Client: The target is enoyl-CoA hydratase: MTPDLVLVRKDGPVTTISLNRPEVRNAVDRPTAEALADAFRAFDADADASVAVLHGEGGTFCAGADLKAIGSETGNRVAPDGDAPMGISRMRLSKPVIAAIEGHAVAGGLELALWADLRVADQDAILGVFCRRWGVPLIDGGTVRLPRLIGEGRAMDLVLTGRPVDADEALSMGLINRKVEAGSAIAAAQELAREIAAFPQVCMRQDRLSLLEQAGLTEDHALMNEFRRGTISLANGTLEGAARFAAGAGRHGEFG

The starting minibinder is: MSRRERRLREEFEEMVRHGGPLTDEEVERLRADMRRNGAPRNLAEAVELLRRNGLLPESARVPR

Structure prediction before any mutation:
Amino acid sequence: MTPDLVLVRKDGPVTTISLNRPEVRNAVDRPTAEALADAFRAFDADADASVAVLHGEGGTFCAGADLKAIGSETGNRVAPDGDAPMGISRMRLSKPVIAAIEGHAVAGGLELALWADLRVADQDAILGVFCRRWGVPLIDGGTVRLPRLIGEGRAMDLVLTGRPVDADEALSMGLINRKVEAGSAIAAAQELAREIAAFPQVCMRQDRLSLLEQAGLTEDHALMNEFRRGTISLANGTLEGAARFAAGAGRHGEFG
Amino acid sequence: MSRRERRLREEFEEMVRHGGPLTDEEVERLRADMRRNGAPRNLAEAVELLRRNGLLPESARVPR
């Protein structure tokens, strides 16, 4: 029996979605990219799910696109619209994702980590544009998202040199949000996911979308968009509070 | 889950999923509306501004 290419674990409001090709360091071919995209679309549609954790089984986050599949029927999809070559990098979900990084997150694997909203990495993690030597492009958002996180100067260095970045440097430059003991990234990401899931969800999700959307807007239009999303959040406060009261949560002075 | 709780949860989910970013046309429409009708002074008026411009989910109701 062939193992599933992507594993999904649900634990209350937290969904852990793991690449499961550890024998090839979680390289992503077309079937894997399709399974990954399907898993995240299902997560986004799941009313019981609040936060996802993106993970790679077997000690490597993701080595990037499966270069051995290029030119075969399992070669990644390359098109200007629809799903990206790695599956998910063009999606904008309504709910947050935390990357739990063990080992290497490189090339397209770095791009999957950049697509997540937050990155929690083991202290021995390595990130980089390792495909620089082989002429494989960043085509899953790396040249778009990397400079947003670390600034253009540092992004250009990583893009041009393909040099490895360790977890200490990644933390100091803003490439990752948390550095944890080796082997702890998935548990730490799941804990952070539970903390986020405990907040009023509409407000958190509206603020997240406003933050993501501003990049394509002038400041003036971004502020109007923020006003619209914030008004939804303010209006929701009554509905969410009413829902928690009806479920008994507010009667004991508990929120969220 | 009671019918009331499910209904509230469904309204919550709709509010979370509503729309992408405002387009340039939508921003300008809101501005024109505010020039004609004045800027909102409170939450109820902000909700009404968005609703009459089709920019708020149907489930988002705030008493005046």

Consultant: All structures and binding effects here are computed predictions, not laboratory measurements.

Client: What do the binder edits L22F, L43F and P57E do together?

Consultant: Predicted affinity is lower, so the starting design remains the incumbent. Its loop residue L22 lies against the target's M224, N225 and R228, L43 in helix 3 meets target L234, and loop residue P57 meets target I232. The variant cannot be placed reliably. Extra bulk or the new charge may disturb these contacts, but no single edit can be blamed.

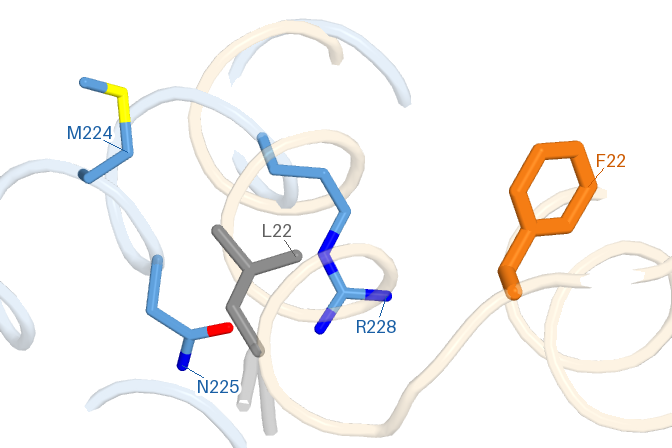
L22F on the earlier design's pose near target M224, N225 and R228, with the old side chain gray, the new orange and target residues blue. Dashes in these pictures mark polar contacts in a single prediction; the description keeps to bonds found in a majority of the models.

Client: What about P21F?

Consultant: It lowers predicted affinity. The binder's P21 rests against target E213, in the loop after helix 1, and the variant has no dependable placement. Proline restricts the backbone, so it may shape this loop in a way phenylalanine cannot.

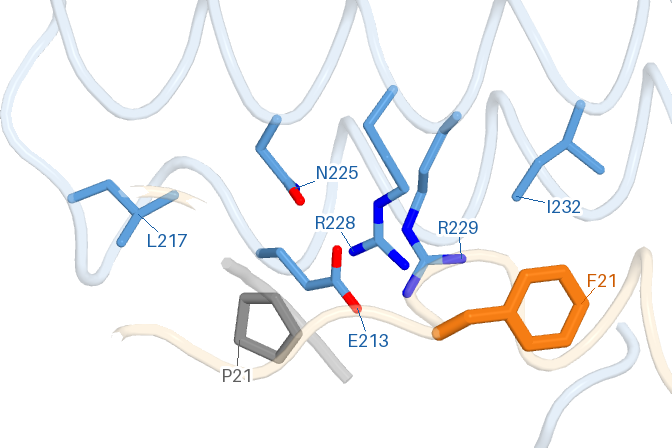
P21F on the earlier design's pose near target E213, L217 and R229.

Client: And H18F?

Consultant: Predicted affinity is much higher, making this the incumbent. In that same loop, histidine only grazes target R229, whereas phenylalanine contacts target I232 and forms a backbone hydrogen bond to R229. A nonpolar ring plausibly suits the isoleucine better. Elsewhere, binder F12 reaches target R205 and binder R61 bonds backbone to backbone with target A235, though binder E13 loses its salt bridge to R205.

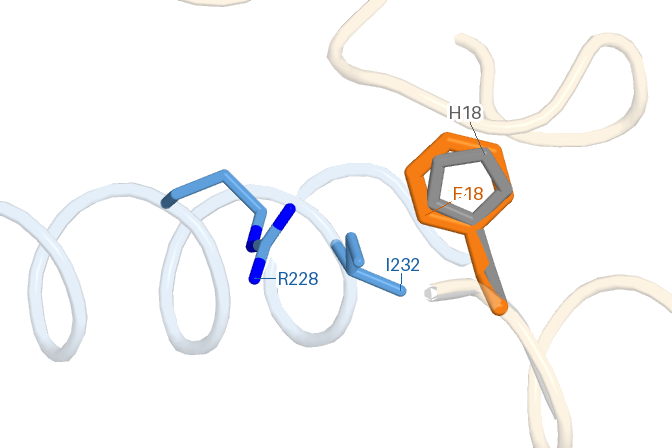
H18F with target R228 and I232.

Client: How does V16A with F18S fare?

Consultant: Predicted affinity falls steeply. V16, in helix 1, sits against the target's V202 and R205, while alanine only skims Q206, L209 and R229. Serine at 18 holds no consistent contact. Both edits remove nonpolar surface, a likely cost, though their shares cannot be separated.

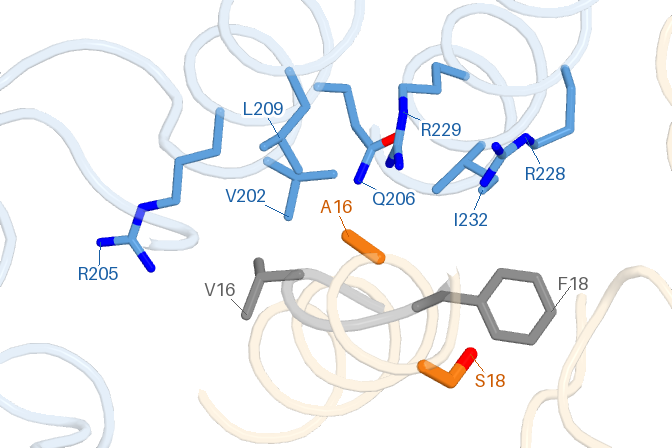
V16A and F18S with target V202, R205, R229 and I232.

Client: What happens with P21L?

Consultant: The result is far lower predicted affinity. Proline's contact with target E213 gives way to an uncertain binding arrangement. Neither leucine nor phenylalanine substitutes here, suggesting that backbone shape matters more than hydrophobic bulk.

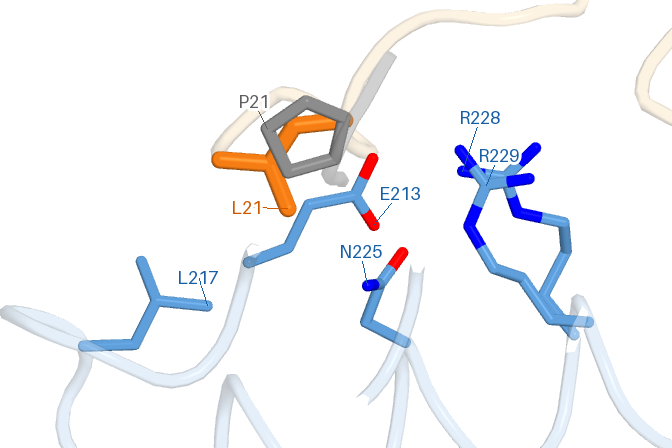
P21L with target E213, L217 and R229.

Client: And A46E, in helix 3?

Consultant: Predicted affinity drops sharply. The binder's alanine sits against target F227, and with glutamate no reliable complex emerges. A longer, charged side chain probably fits poorly against that aromatic ring, where it would have to shed water.

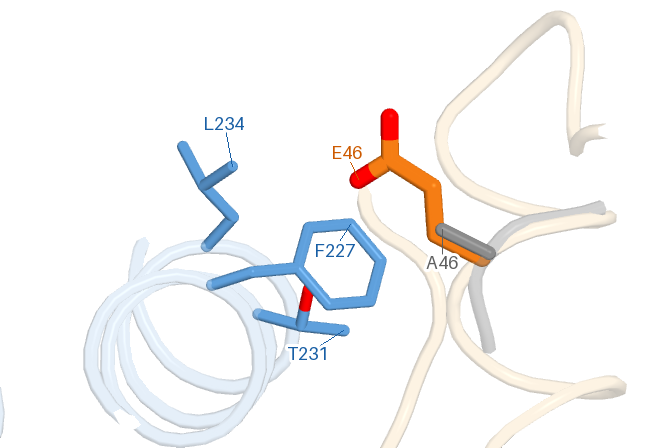
A46E with target F227, T231 and L234.

Client: Suppose V16K is combined with V27I?

Consultant: That gives much lower predicted affinity. V16 normally meets target V202 and R205, and V27, in helix 2, meets target H221 and M224. The variant's position on the target is unresolved. Lysine could be repelled by R205, or isoleucine could crowd its site, but neither is isolated.

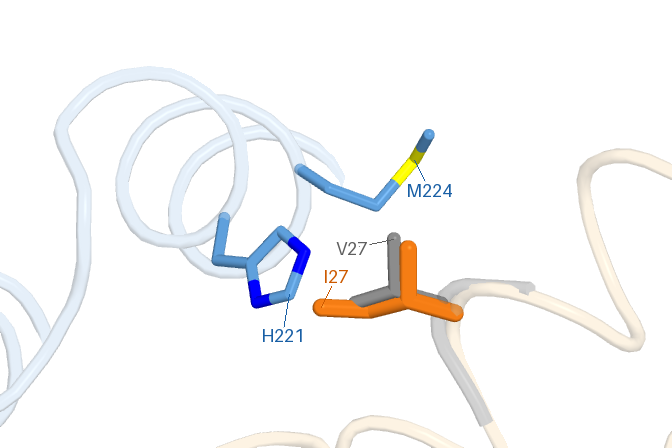
V27I with target H221 and M224.

Client: What does F12M do?

Consultant: It lowers predicted affinity greatly. In helix 1, phenylalanine covers the target's Q201, V202 and R205. Methionine keeps V202 but otherwise turns to N236, L239 and E240. Binder E13 regains its salt bridge, yet L50 loses target F227, and L56 and P57 lose target I232. The rigid ring may help seat the whole binder.

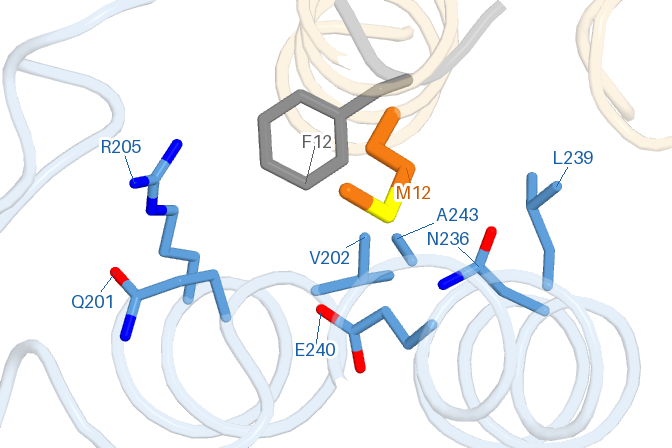
F12M with target Q201, V202, R205, N236 and L239.

Client: How about E13L and D24A?

Consultant: Predicted affinity rises, and both edits enter the incumbent. Leucine in helix 1 keeps glutamate's contact with target A47, while alanine in helix 2 gives up aspartate's hydrogen bond to target H221. New hydrogen bonds join binder R17 to the backbone of target A45, and the backbones of binder L22 and L55 to target H221 and R228, respectively. Leucine may suit the nonpolar A47, and shedding acids may help near the target's acidic residues, but the credit belongs to the pair.

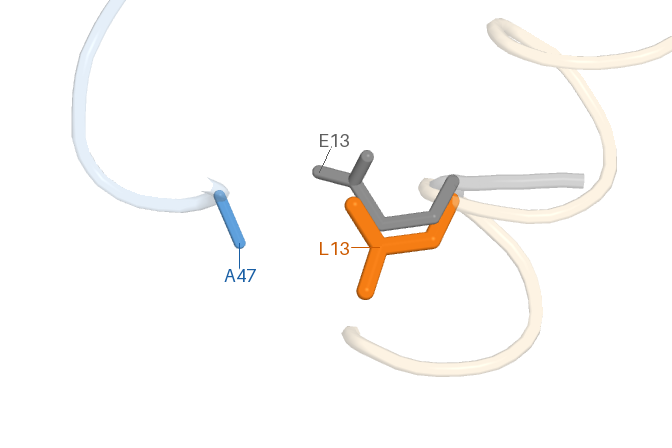
E13L with target A47.

Client: What about L55F, A60P and R61V, in the final loop?

Consultant: Predicted affinity is far lower. The backbone bonds from binder 55 to target R228 and from binder 61 to target A235 disappear, as does A60's faint touch on A235. The binder settles differently, and its R9 loses a salt bridge to target D48. Together, the edits may reshape the tail so that its backbone no longer lines up.

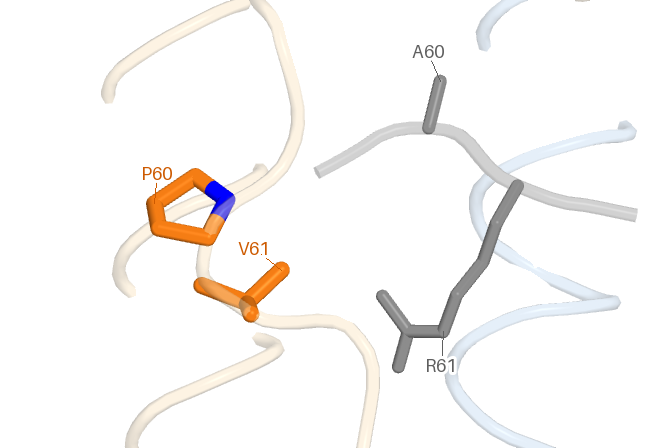
R61V and A60P, with the old binder laid onto the new pose and no target residue close enough to draw.

Client: And L22I, L56W and A60P?

Consultant: These also bring a large fall in predicted affinity. Isoleucine at 22 keeps target M224 and N225 but loses R228 and the backbone bond to H221. Tryptophan at 56 spreads from target I232 onto T231 and A235, while proline at 60 has no lasting contact. The binder moves, again breaking R9's salt bridge. Branching, bulk or a constrained tail could each be responsible.

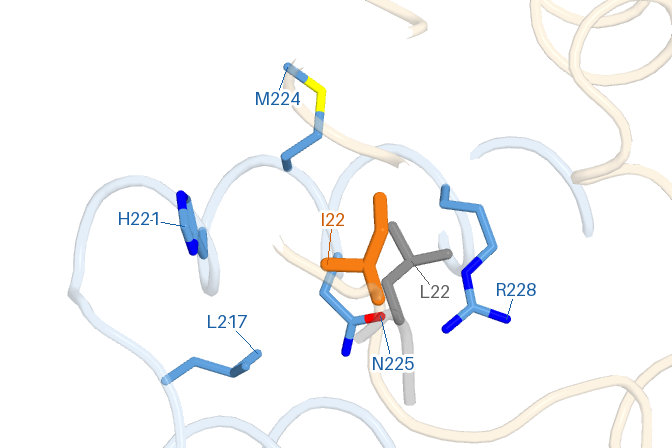
L22I with target H221, M224, N225 and R228.

Client: What comes of L8E, A39P and L49F?

Consultant: Predicted affinity is higher, and the incumbent takes all three. Position 8 in helix 1 and position 39 in a loop make no sustained target contact before or after. In helix 3, L49 only brushes target F227, whereas phenylalanine settles against it. Contact between the rings is a plausible explanation, though the other edits could act through the binder's fold.

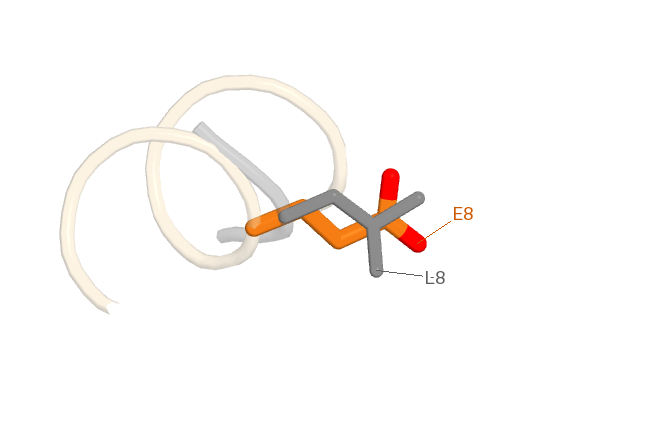
L8E, with no target residue close enough to draw.

Client: How do A46W and P63R compare?

Consultant: Their predicted affinity is much lower. Tryptophan still touches target F227, but binder F49 and L50 lose that ring, and binder L30 loses target M224. In the tail, arginine has only glancing contacts where proline rested on target L239. Tryptophan may wedge its neighbours away, consistent with 46 needing a small residue, although P63R could contribute.

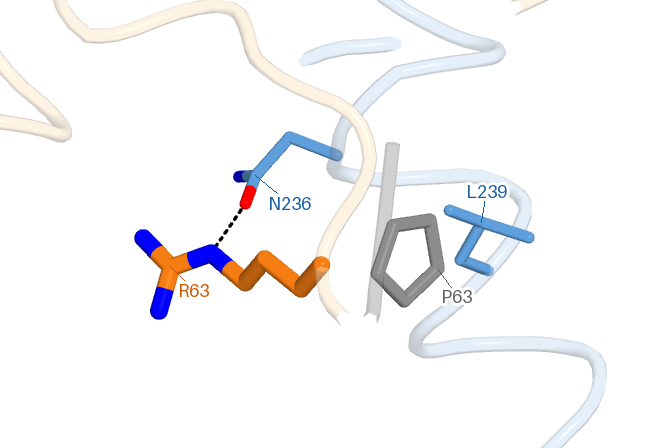
P63R with target N236 and L239.

Client: What about P21E with A60F?

Consultant: Predicted affinity is well below the incumbent's, by a large margin. P21 ordinarily touches target E213 and A60 just reaches target A235, but this variant has no trustworthy placement. Losing proline fits the earlier pattern, and glutamate might also repel E213. The part A60F plays is unknown.

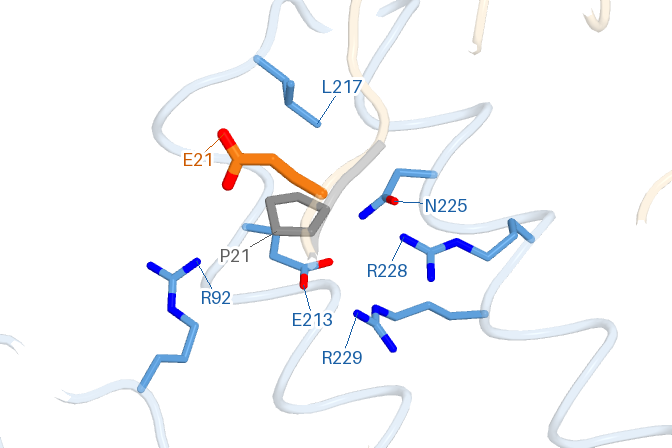
P21E with target E213, R228 and R229.

Client: And L50M by itself?

Consultant: Predicted affinity goes down. Both side chains reach from helix 3 to target F227, R228 and T231. Binder L56 gains T231, but binder F49 loses F227. Branched leucine may support the neighbouring ring better than flexible methionine does.

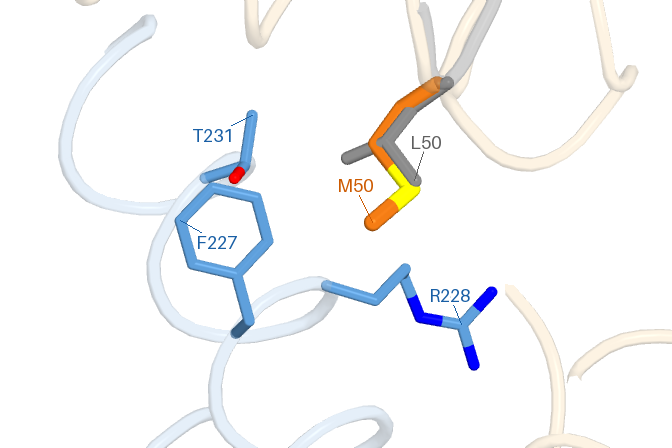
L50M with target F227, R228 and T231.

Client: What do F12Y, V16I and V62A give?

Consultant: A much lower predicted affinity. Tyrosine keeps target V202 but loses Q201, isoleucine retains valine's contacts with target V202 and R205, and tail position 62 has no stable contact either way. Binder R61 loses its backbone bond to target A235. The added hydroxyl or methyl may strain a close fit, but these modest contact changes do not fully explain so large a drop.

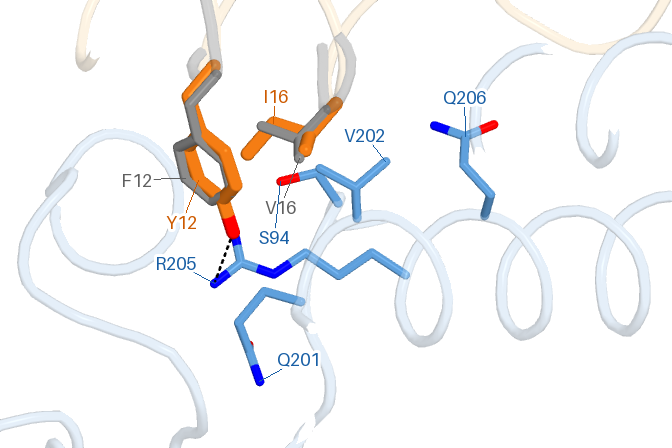
F12Y and V16I with target Q201, V202 and R205.

Client: How does L43R do?

Consultant: Predicted affinity declines steeply. Leucine lies against target L234, while arginine moves to target A235 and hydrogen bonds to its backbone. The binder repositions, with its A46 and L50 leaving target F227 and its M15 losing a backbone bond to target Q206. The new bond apparently cannot make up for disrupted nonpolar packing.

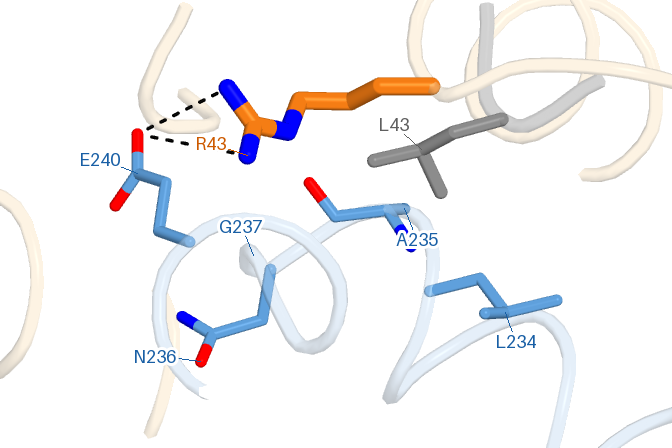
L43R with target L234 and A235, the old binder laid onto the new pose.

Client: And R9E, L13E and R17N, along helix 1?

Consultant: Predicted affinity is lower. Position 9 loses its salt bridge to target D48, 13 keeps only a faint touch on target A47, and 17 loses its hydrogen bond to the backbone of target A45. Replacing arginines and adding acids probably suits this acidic patch poorly, though the individual effects are unknown.

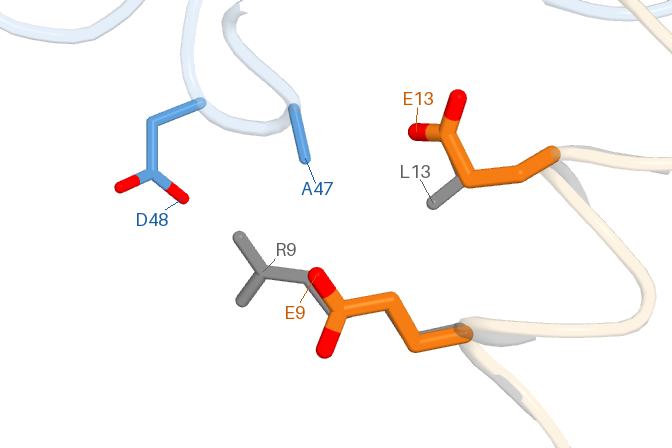
R9E and L13E with target A47 and D48.

Client: Which design is best overall?

Consultant: The incumbent carrying L8E, E13L, H18F, D24A, A39P and L49F, with far higher predicted affinity than the start and a confidently modelled interface: MSRRERREREEFLEMVRFGGPLTAEEVERLRADMRRNGPPRNLAEAVEFLRRNGLLPESARVPR

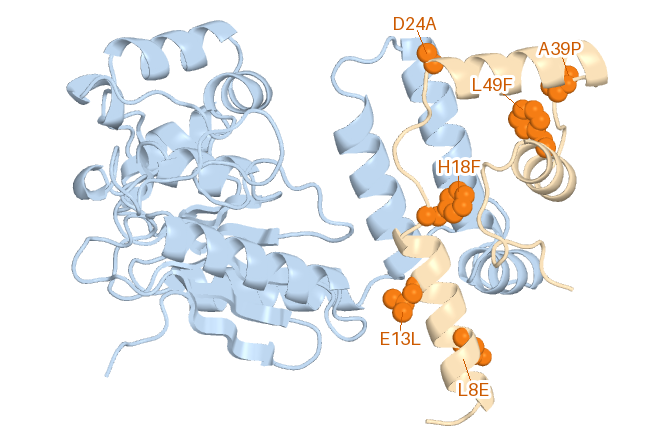
The final complex, target pale blue and binder pale orange, with side chains that differ from the start as orange spheres.

Client: What does this target want from a binder?

Consultant: The predictions favor closely fitted nonpolar side chains. Binder F12 and V16 cover target V202, L22 and V27 meet target M224, and L43 meets target L234. Target F227 is best served by a small residue at binder 46, an aromatic at 49 and leucine at 50. Phenylalanine at 18 gives the clearest single gain, although its own contacts are not evident in the final complex.

They also favor proline at binder 21, within a loop whose backbone bonds to target N225, R228 and R229, and a tail that preserves its backbone bonds to target R228 and A235. Near target A45, A47 and D48, the preferred combination is arginine at 9 and 17 with leucine at 13.

The changes to avoid are replacing P21, introducing charge at 43 or 46, substituting flexible methionine at 12 or 50 and, on evidence from combined edits only, enlarging 46, remodelling the tail or turning acids toward target D48.